# Side-chain replacements in a minibinder against an Actinokineospora PE family protein

The starting design was a 63-residue minibinder that laid its long second helix across a largely helical target, a PE family protein from Actinokineospora (possibly a single domain of it).

Target sequence: MNRFCGLGKLLVTAGETAQQPITSSDPVELKRQFLDVTGRLVGVLDAALADLRALRPSPAPEVDPLIRQLTEAFAESRASIATARDDVRAVETLTVEVFSAAAQRLTTALGGLERAVKLLKAAQLPPALVAATDAAPNCR

Starting design: MNKAERLLNSLKANGEETPESLAEVWQMSLPKMRRLFRRAARALRALLTGEPFEEDEEDEEDD

This is the structural model for those sequences.
């Protein structure tokens, strides 16, 4: 349960990272800002996926499908963001073609995040697991 | 379709992709991404505490 609540803290951090503005149209600075934000997002999503992986096997079989589906949703978003980061990082000079493909990857990543929200809204935990959150330090 | 997707599709259709216009797509995507992370965090907390999930009116804009 502590890792489950720790996931919530990571999601807040990811939101703060996505809040960082892109303020330049200069291709050199734009590349730097893009790589900074996408690198931080990938790092937070990697930590979230590691926490989900550490929850398996779960303390209750009823939670296993939720953990698996959340893992798949976050992994899809992470893969799209990482591809965008890698494609931009691989070029010396940011071109319109490369940036357009990367922008498309970011809009695709929203789908994985939307699916994660839907999964969490629809899920229910057994009452015993809900009670266990009272003892977990990250849930405080 | 969110605003950032609509803008990107329009830019592609009209041949108007520039570093400046593509940066605008990105600048529109970040608030949506932030809102989705916030919604996920709230939904997880509601799940873990057994409380009902509260809708955020900001999230209606891109639906």
């Amino acid at each position: 349960m502590n890792r489950f609540c720790g996931l919530g803290k990571l999601l807040v951090t990811a939101g703060e990272t996505a809040q960082q503005p892109i303020t330049s149209s200069d291709p050199v600075e734009l590349k730097r800002q893009f790589l900074d934000v996408t690198g931080r997002l990938v790092g937070v999503l990697d930590a979230a996926l590691a926490d989900l992986r550490a929850l398996r096997p779960s303390p209750a079989p009823e939670v296993d499908p939720l953990i698996r589906q959340l893992t798949e949703a976050f992994a899809e978003s992470r893969a799209s963001i990482a591809t965008a980061r890698d494609d931009v990082r691989a070029v010396e000079t940011l071109t319109v073609e490369v940036f357009s493909a990367a922008a498309q990857r970011l809009t695709t990543a929203l789908g994985g995040l939307e699916r994660a929200v839907k999964l969490l809204k629809a899920a229910q935990l057994p009452p015993a697991l809900v009670a266990a959150t009272d003892a977990a330090p990250n849930c405080r | 379709m969110n605003k950032a997707e609509r803008l990107l599709n329009s830019l592609k259709a009209n041949g108007e992709e520039t570093p400046e216009s593509l940066a605008e797509v990105w600048q529109m995507s970040l608030p949506k991404m932030r809102r989705l992370f916030r919604r996920a965090a709230r939904a997880l907390r509601a799940l873990l505490t057994g409380e009902p999930f509260e809708e955020d009116e900001e999230d209606e804009e891109d639906d």

The binder's second helix made mostly nonpolar contacts, running from target Val96 at one end to target Phe4 and Leu125 at the other. Its first helix and the following loop lay beside target Ser100 to Thr107, and a later loop reached target Lys121. All structures and binding effects described here were computed, and none has been tested experimentally.

Each step modified the best design so far and was compared with it. Replacements always refer to binder residues.

## Step 1: p.Lys12Gly

Predicted binding was weaker with p.Lys12Gly, which was discarded. Lys12, in the first helix, had hydrogen-bonded to target Gln104, whereas glycine made no steady contact. The nearby bond from binder Glu17 to target Ser100 also disappeared, suggesting that flexible glycine loosened this region.

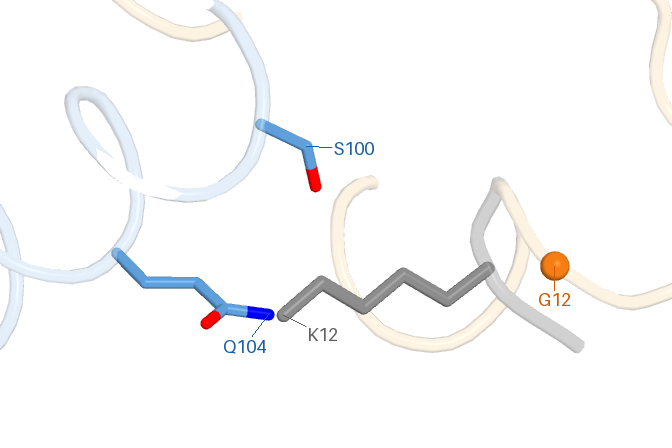
The p.Lys12Gly site with target Ser100 and Gln104, showing the old side chain in gray, the new in orange and target residues in blue. Each close-up shows one of several predicted models, with close polar atoms joined by dashes; the text counts only contacts that most of the models share.

## Step 2: p.Asn2Phe

Computed binding went up with p.Asn2Phe, and it was carried forward. Asn2, in the N-terminal loop, had only grazed target Leu110. Phenylalanine packed against Leu110, Gly111 and Glu114, probably because a broad ring can lie close to a helix where glycine leaves room.

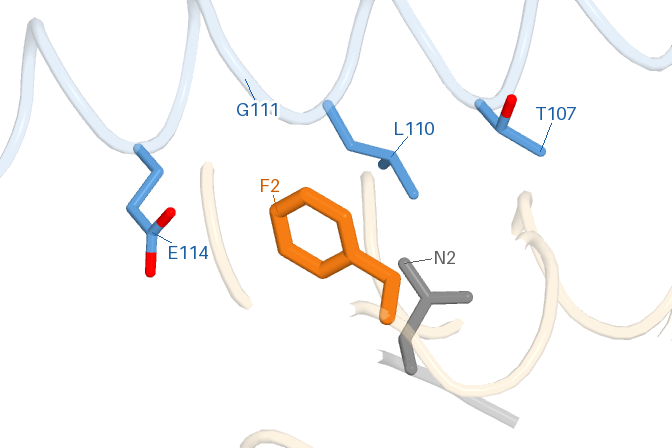
The p.Asn2Phe site with target Thr107, Leu110, Gly111 and Glu114.

## Step 3: p.Phe2Leu + p.Pro19Thr

Together, p.Phe2Leu + p.Pro19Thr were expected to reduce affinity, and neither was kept. Leu2 retained target Leu110 but lost Gly111 and Glu114. At the start of the second helix, Pro19 had rested on target Val96, while threonine only brushed it and the surrounding residues. Either loss of packing could have been responsible.

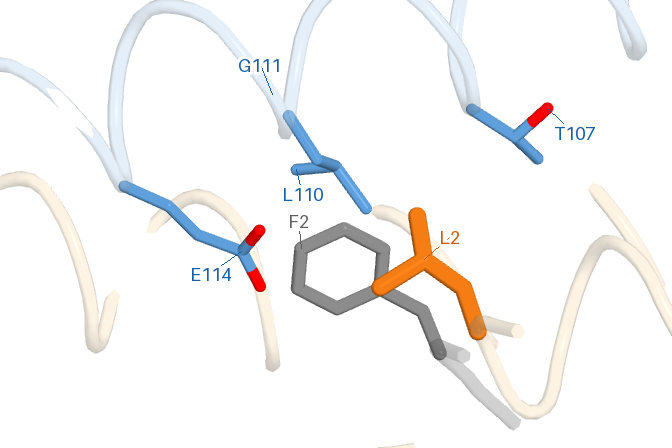
The p.Phe2Leu site with target Thr107, Leu110, Gly111 and Glu114.

## Step 4: p.Phe53Tyr

Predicted binding was essentially unchanged by p.Phe53Tyr, so phenylalanine stayed. Both rings packed on target Lys121 from the loop after the second helix, and the added hydroxyl formed no hydrogen bond to the target.

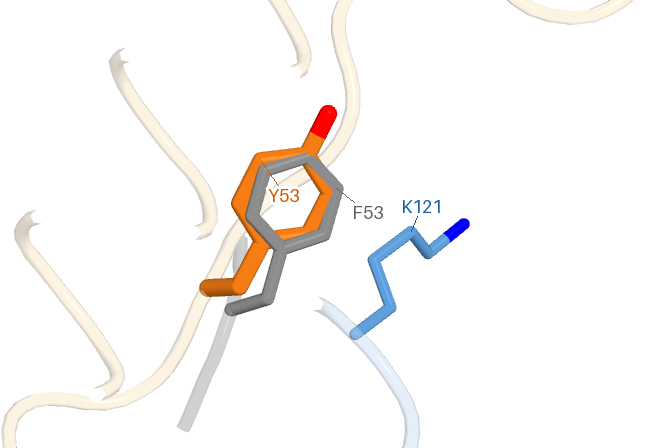
The p.Phe53Tyr site with target Lys121.

## Step 5: p.Glu17Leu

With p.Glu17Leu, computed binding went down, and the replacement was dropped. This loop position exchanged a hydrogen bond to target Ser100 for packing on Val96. The nonpolar contact apparently did not make up for the polar one.

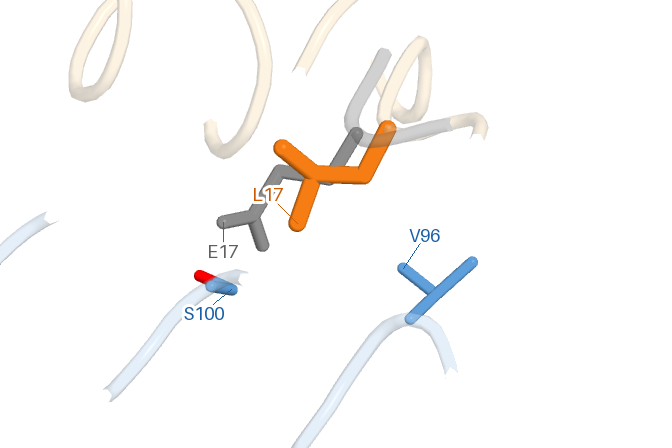
The p.Glu17Leu site with target Val96 and Ser100.

## Step 6: p.Leu36Ala

The replacement p.Leu36Ala made predicted binding much weaker and was rejected. From the middle of the second helix, Leu36 had packed against target Leu110, Leu113 and Glu114, but alanine reached only Leu113. The shorter side chain probably left a gap in the hydrophobic core of the interface, which a new salt bridge between binder Arg39 and target Glu114 did not offset.

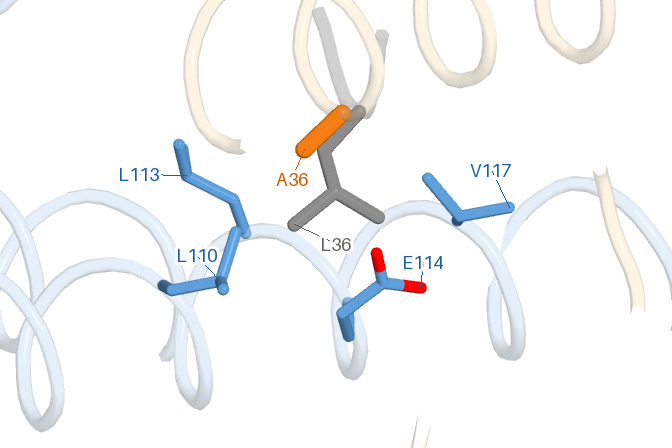
The p.Leu36Ala site with target Leu110, Leu113, Glu114 and Val117.

## Step 7: p.Leu30Met + p.Leu47Arg

Computed binding held about level with p.Leu30Met + p.Leu47Arg, and both second-helix leucines were retained. Met30 kept the contact with target Ala18 but lost Ile22. Arg47 still packed on target Ala123 and Leu125, gave up Gln124, and hydrogen-bonded to the backbone of Leu120 and Lys121. Gains and losses may have cancelled, although neither replacement was examined alone.

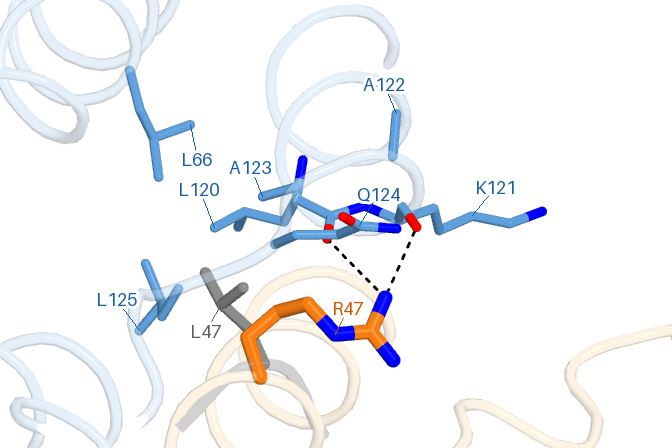
The p.Leu47Arg site with target Leu66 and Leu120 through Leu125.

## Step 8: p.Arg39Asp

No appreciable change in affinity was expected from p.Arg39Asp, and it was not adopted. Arg39, in the second helix, had packed on target Val117 with its positive charge close to Lys121. Aspartate kept the packing and removed the like-charge pairing, which suggests that any repulsion had cost little.

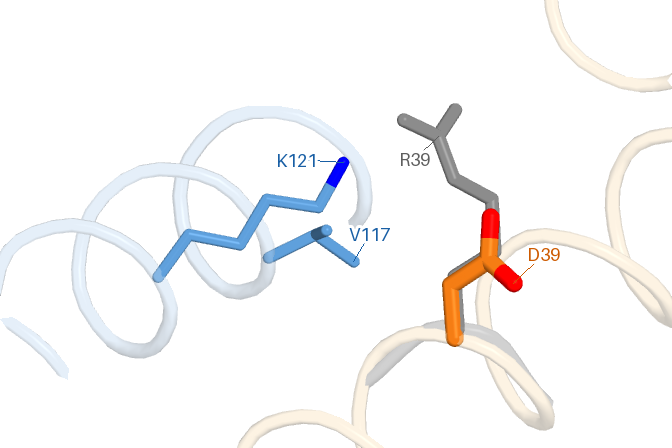
The p.Arg39Asp site with target Val117 and Lys121.

## Step 9: p.Ala23Glu

Predicted binding was far weaker with p.Ala23Glu, so alanine remained. Ala23 had sat against target Leu30 early in the second helix. With glutamate, the binder could not be placed reliably, leaving no new contacts to interpret. A larger, charged side chain plausibly did not fit this close, nonpolar site.

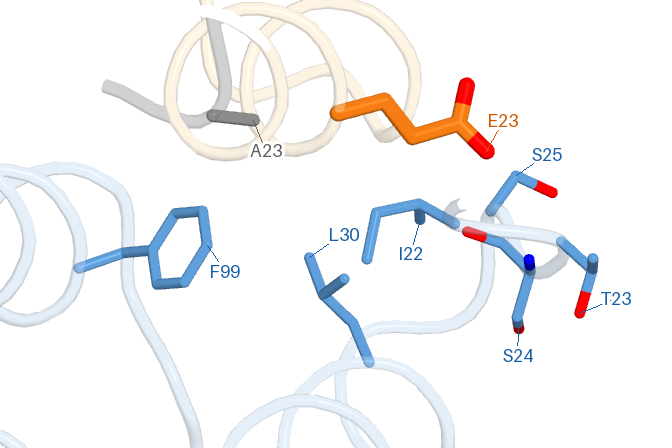
The p.Ala23Glu site with target Ile22 through Ser25, Leu30 and Phe99.

## Step 10: p.Ala4Gly + p.Glu55Asn

Computed binding went down for p.Ala4Gly + p.Glu55Asn, and the pair was set aside. Gly4 lost the slight contact alanine had made with target Thr107, and neutral Asn55 lost the loop's salt bridge to target Lys121. Binder Phe2 also withdrew from target Gly111 and Glu114, perhaps because glycine loosened the first helix. The separate contributions were unresolved.

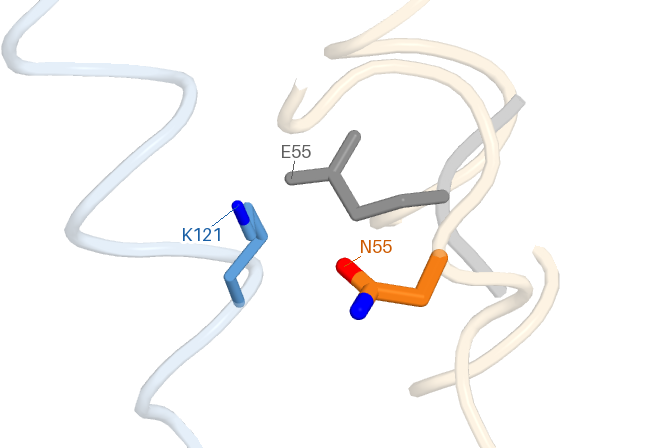
The p.Glu55Asn site with target Lys121.

## Step 11: p.Leu22Glu

The replacement p.Leu22Glu was expected to reduce affinity sharply and was not kept. Leu22, in the second helix, had packed on target Val96, Phe99 and Ser100. The glutamate variant gave no dependable model of the complex. Burying a carboxylate against this mostly hydrophobic patch would probably be costly.

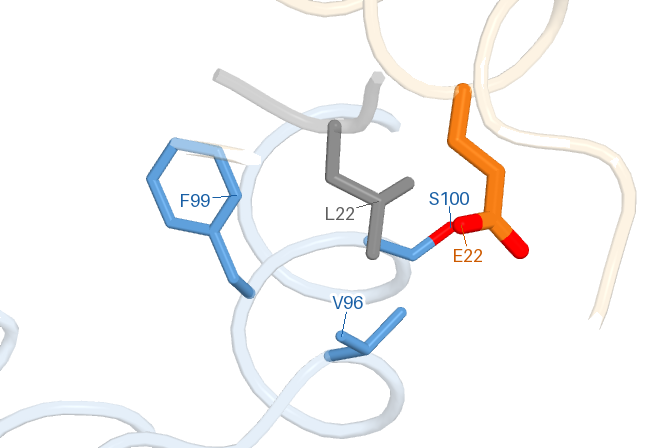
The p.Leu22Glu site with target Val96, Phe99 and Ser100.

## Step 12: p.Pro19Phe

Predicted binding was stronger with p.Pro19Phe, which joined Phe2 in the best design so far. Proline had packed only on target Val96, whereas phenylalanine also reached Pro27, Leu30, Leu94 and Thr95. The large ring appeared to fill a nonpolar recess that neither proline nor the earlier threonine had filled.

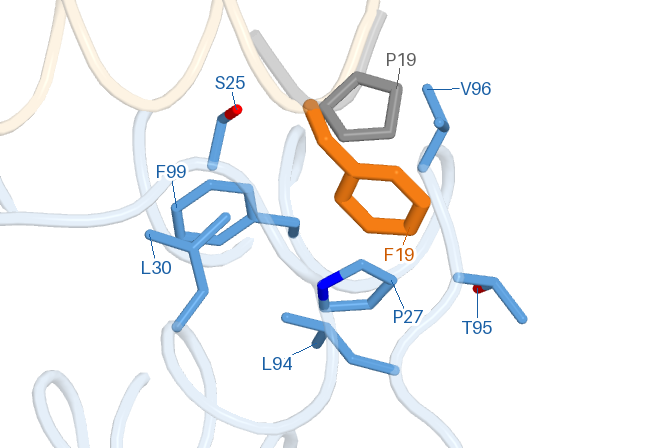
The p.Pro19Phe site with target Ser25, Pro27, Leu30, Leu94, Thr95, Val96 and Phe99.

## Step 13: p.Thr49Phe

With p.Thr49Phe, computed binding stayed much the same, and threonine was retained. At the end of the second helix, Thr49 had lightly touched target Val130. Phenylalanine packed on target Thr133, but binder Leu48 lost its own contact with that residue, so one contact seemed merely to substitute for another.

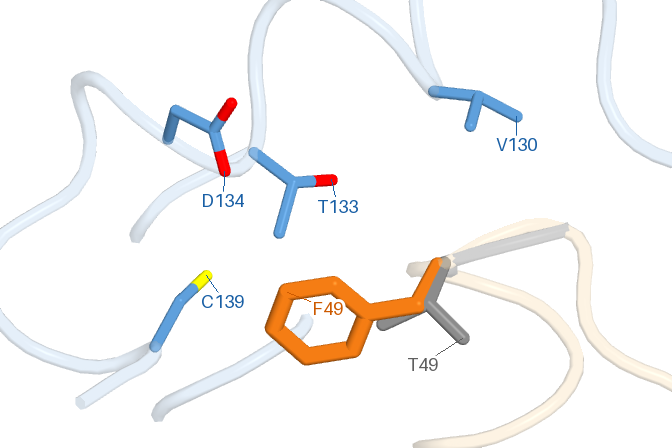
The p.Thr49Phe site with target Val130, Thr133, Asp134 and Cys139.

## Step 14: p.Leu8Tyr + p.Arg34His

The pair p.Leu8Tyr + p.Arg34His left predicted binding about the same and was not carried forward. In the first helix, Tyr8 kept leucine's packing on target Gln104 and added hydrogen bonding to Ser100. In the second, His34 kept arginine's contacts with target Gly15 and Gln19 and hydrogen-bonded to the latter. These gains may have been offset, as binder Lys12 lost its bond to target Gln104 and binder Leu22 lost target Val96.

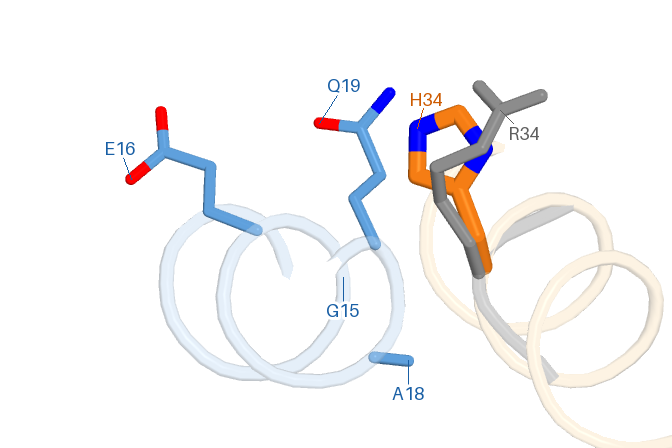
The p.Arg34His site with target Gly15, Glu16, Ala18 and Gln19.

## Step 15: p.Glu60Asp

Computed binding scarcely moved with p.Glu60Asp, so glutamate stayed. Neither residue made steady contact with the target from the short third helix, and the charge was conserved.

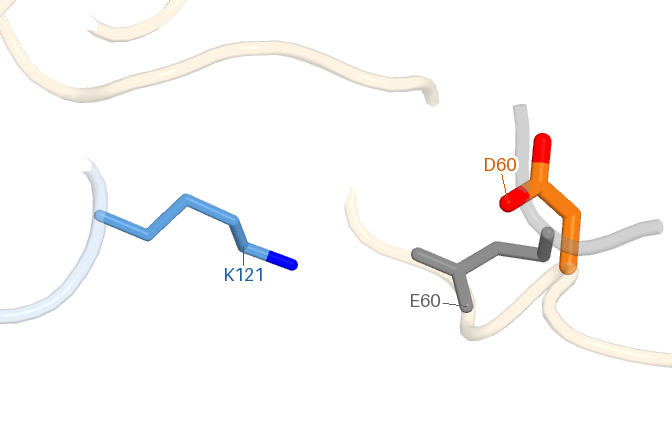
The p.Glu60Asp site with target Lys121.

## Step 16: p.Trp26Phe + p.Ser29Ala

Together, p.Trp26Phe + p.Ser29Ala were expected to enhance affinity, and both second-helix replacements were kept. Like tryptophan, Phe26 packed on target Ile22, Phe34, Phe99 and Leu106, but it exchanged Leu30, Gln33 and Val37 for Ala102 and Ala103. Ser29 had grazed target Thr107 and Leu110, and alanine grazed only Leu110. The smaller ring may have fitted better, or alanine may have stabilized the helix, but the contacts did not settle which replacement mattered.

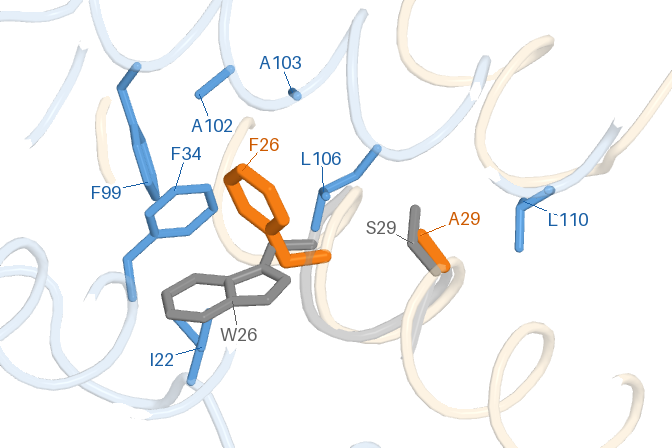
The p.Trp26Phe + p.Ser29Ala sites with target Ile22, Phe34, Phe99, Ala102, Ala103, Leu106 and Leu110.

## The final design

The best design overall carried p.Asn2Phe + p.Pro19Phe + p.Trp26Phe + p.Ser29Ala. Its predicted binding was much stronger than that of the starting design, and its interface was modeled with confidence.

Final design: MFKAERLLNSLKANGEETFESLAEVFQMALPKMRRLFRRAARALRALLTGEPFEEDEEDEEDD

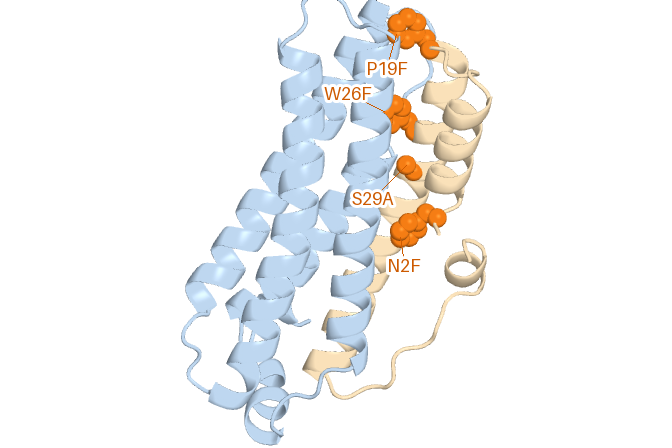
The whole final complex, with the target in pale blue, the binder in pale orange and side chains that differ from the start as orange spheres.

## What the predictions favored for this target

The predictions favored a long helix with a well-fitted nonpolar face. Binder Leu22 against target Phe99 and Leu36 against target Leu110 and Leu113 appeared central, with small Ala23 beside target Leu30. Binder Met33, Phe37, Leu44 and Leu48 extended this face but were never varied. Phenylalanine was favored at binder position 2, over target Leu110 and Gly111, and at position 19, between target Pro27 and Val96. Phe26 and Ala29 were supported only as a pair.

At the margins, the models favored keeping binder Lys12 and Glu17 as hydrogen-bond partners for target Gln104 and Ser100 and, less certainly, Glu55 opposite target Lys121. Replacements at binder positions 39, 49, 53 and 60 made little computed difference. The changes to avoid, according to the predictions, were glycine in the first helix and, above all, glutamate at position 22 or 23 and shortening Leu36 to alanine.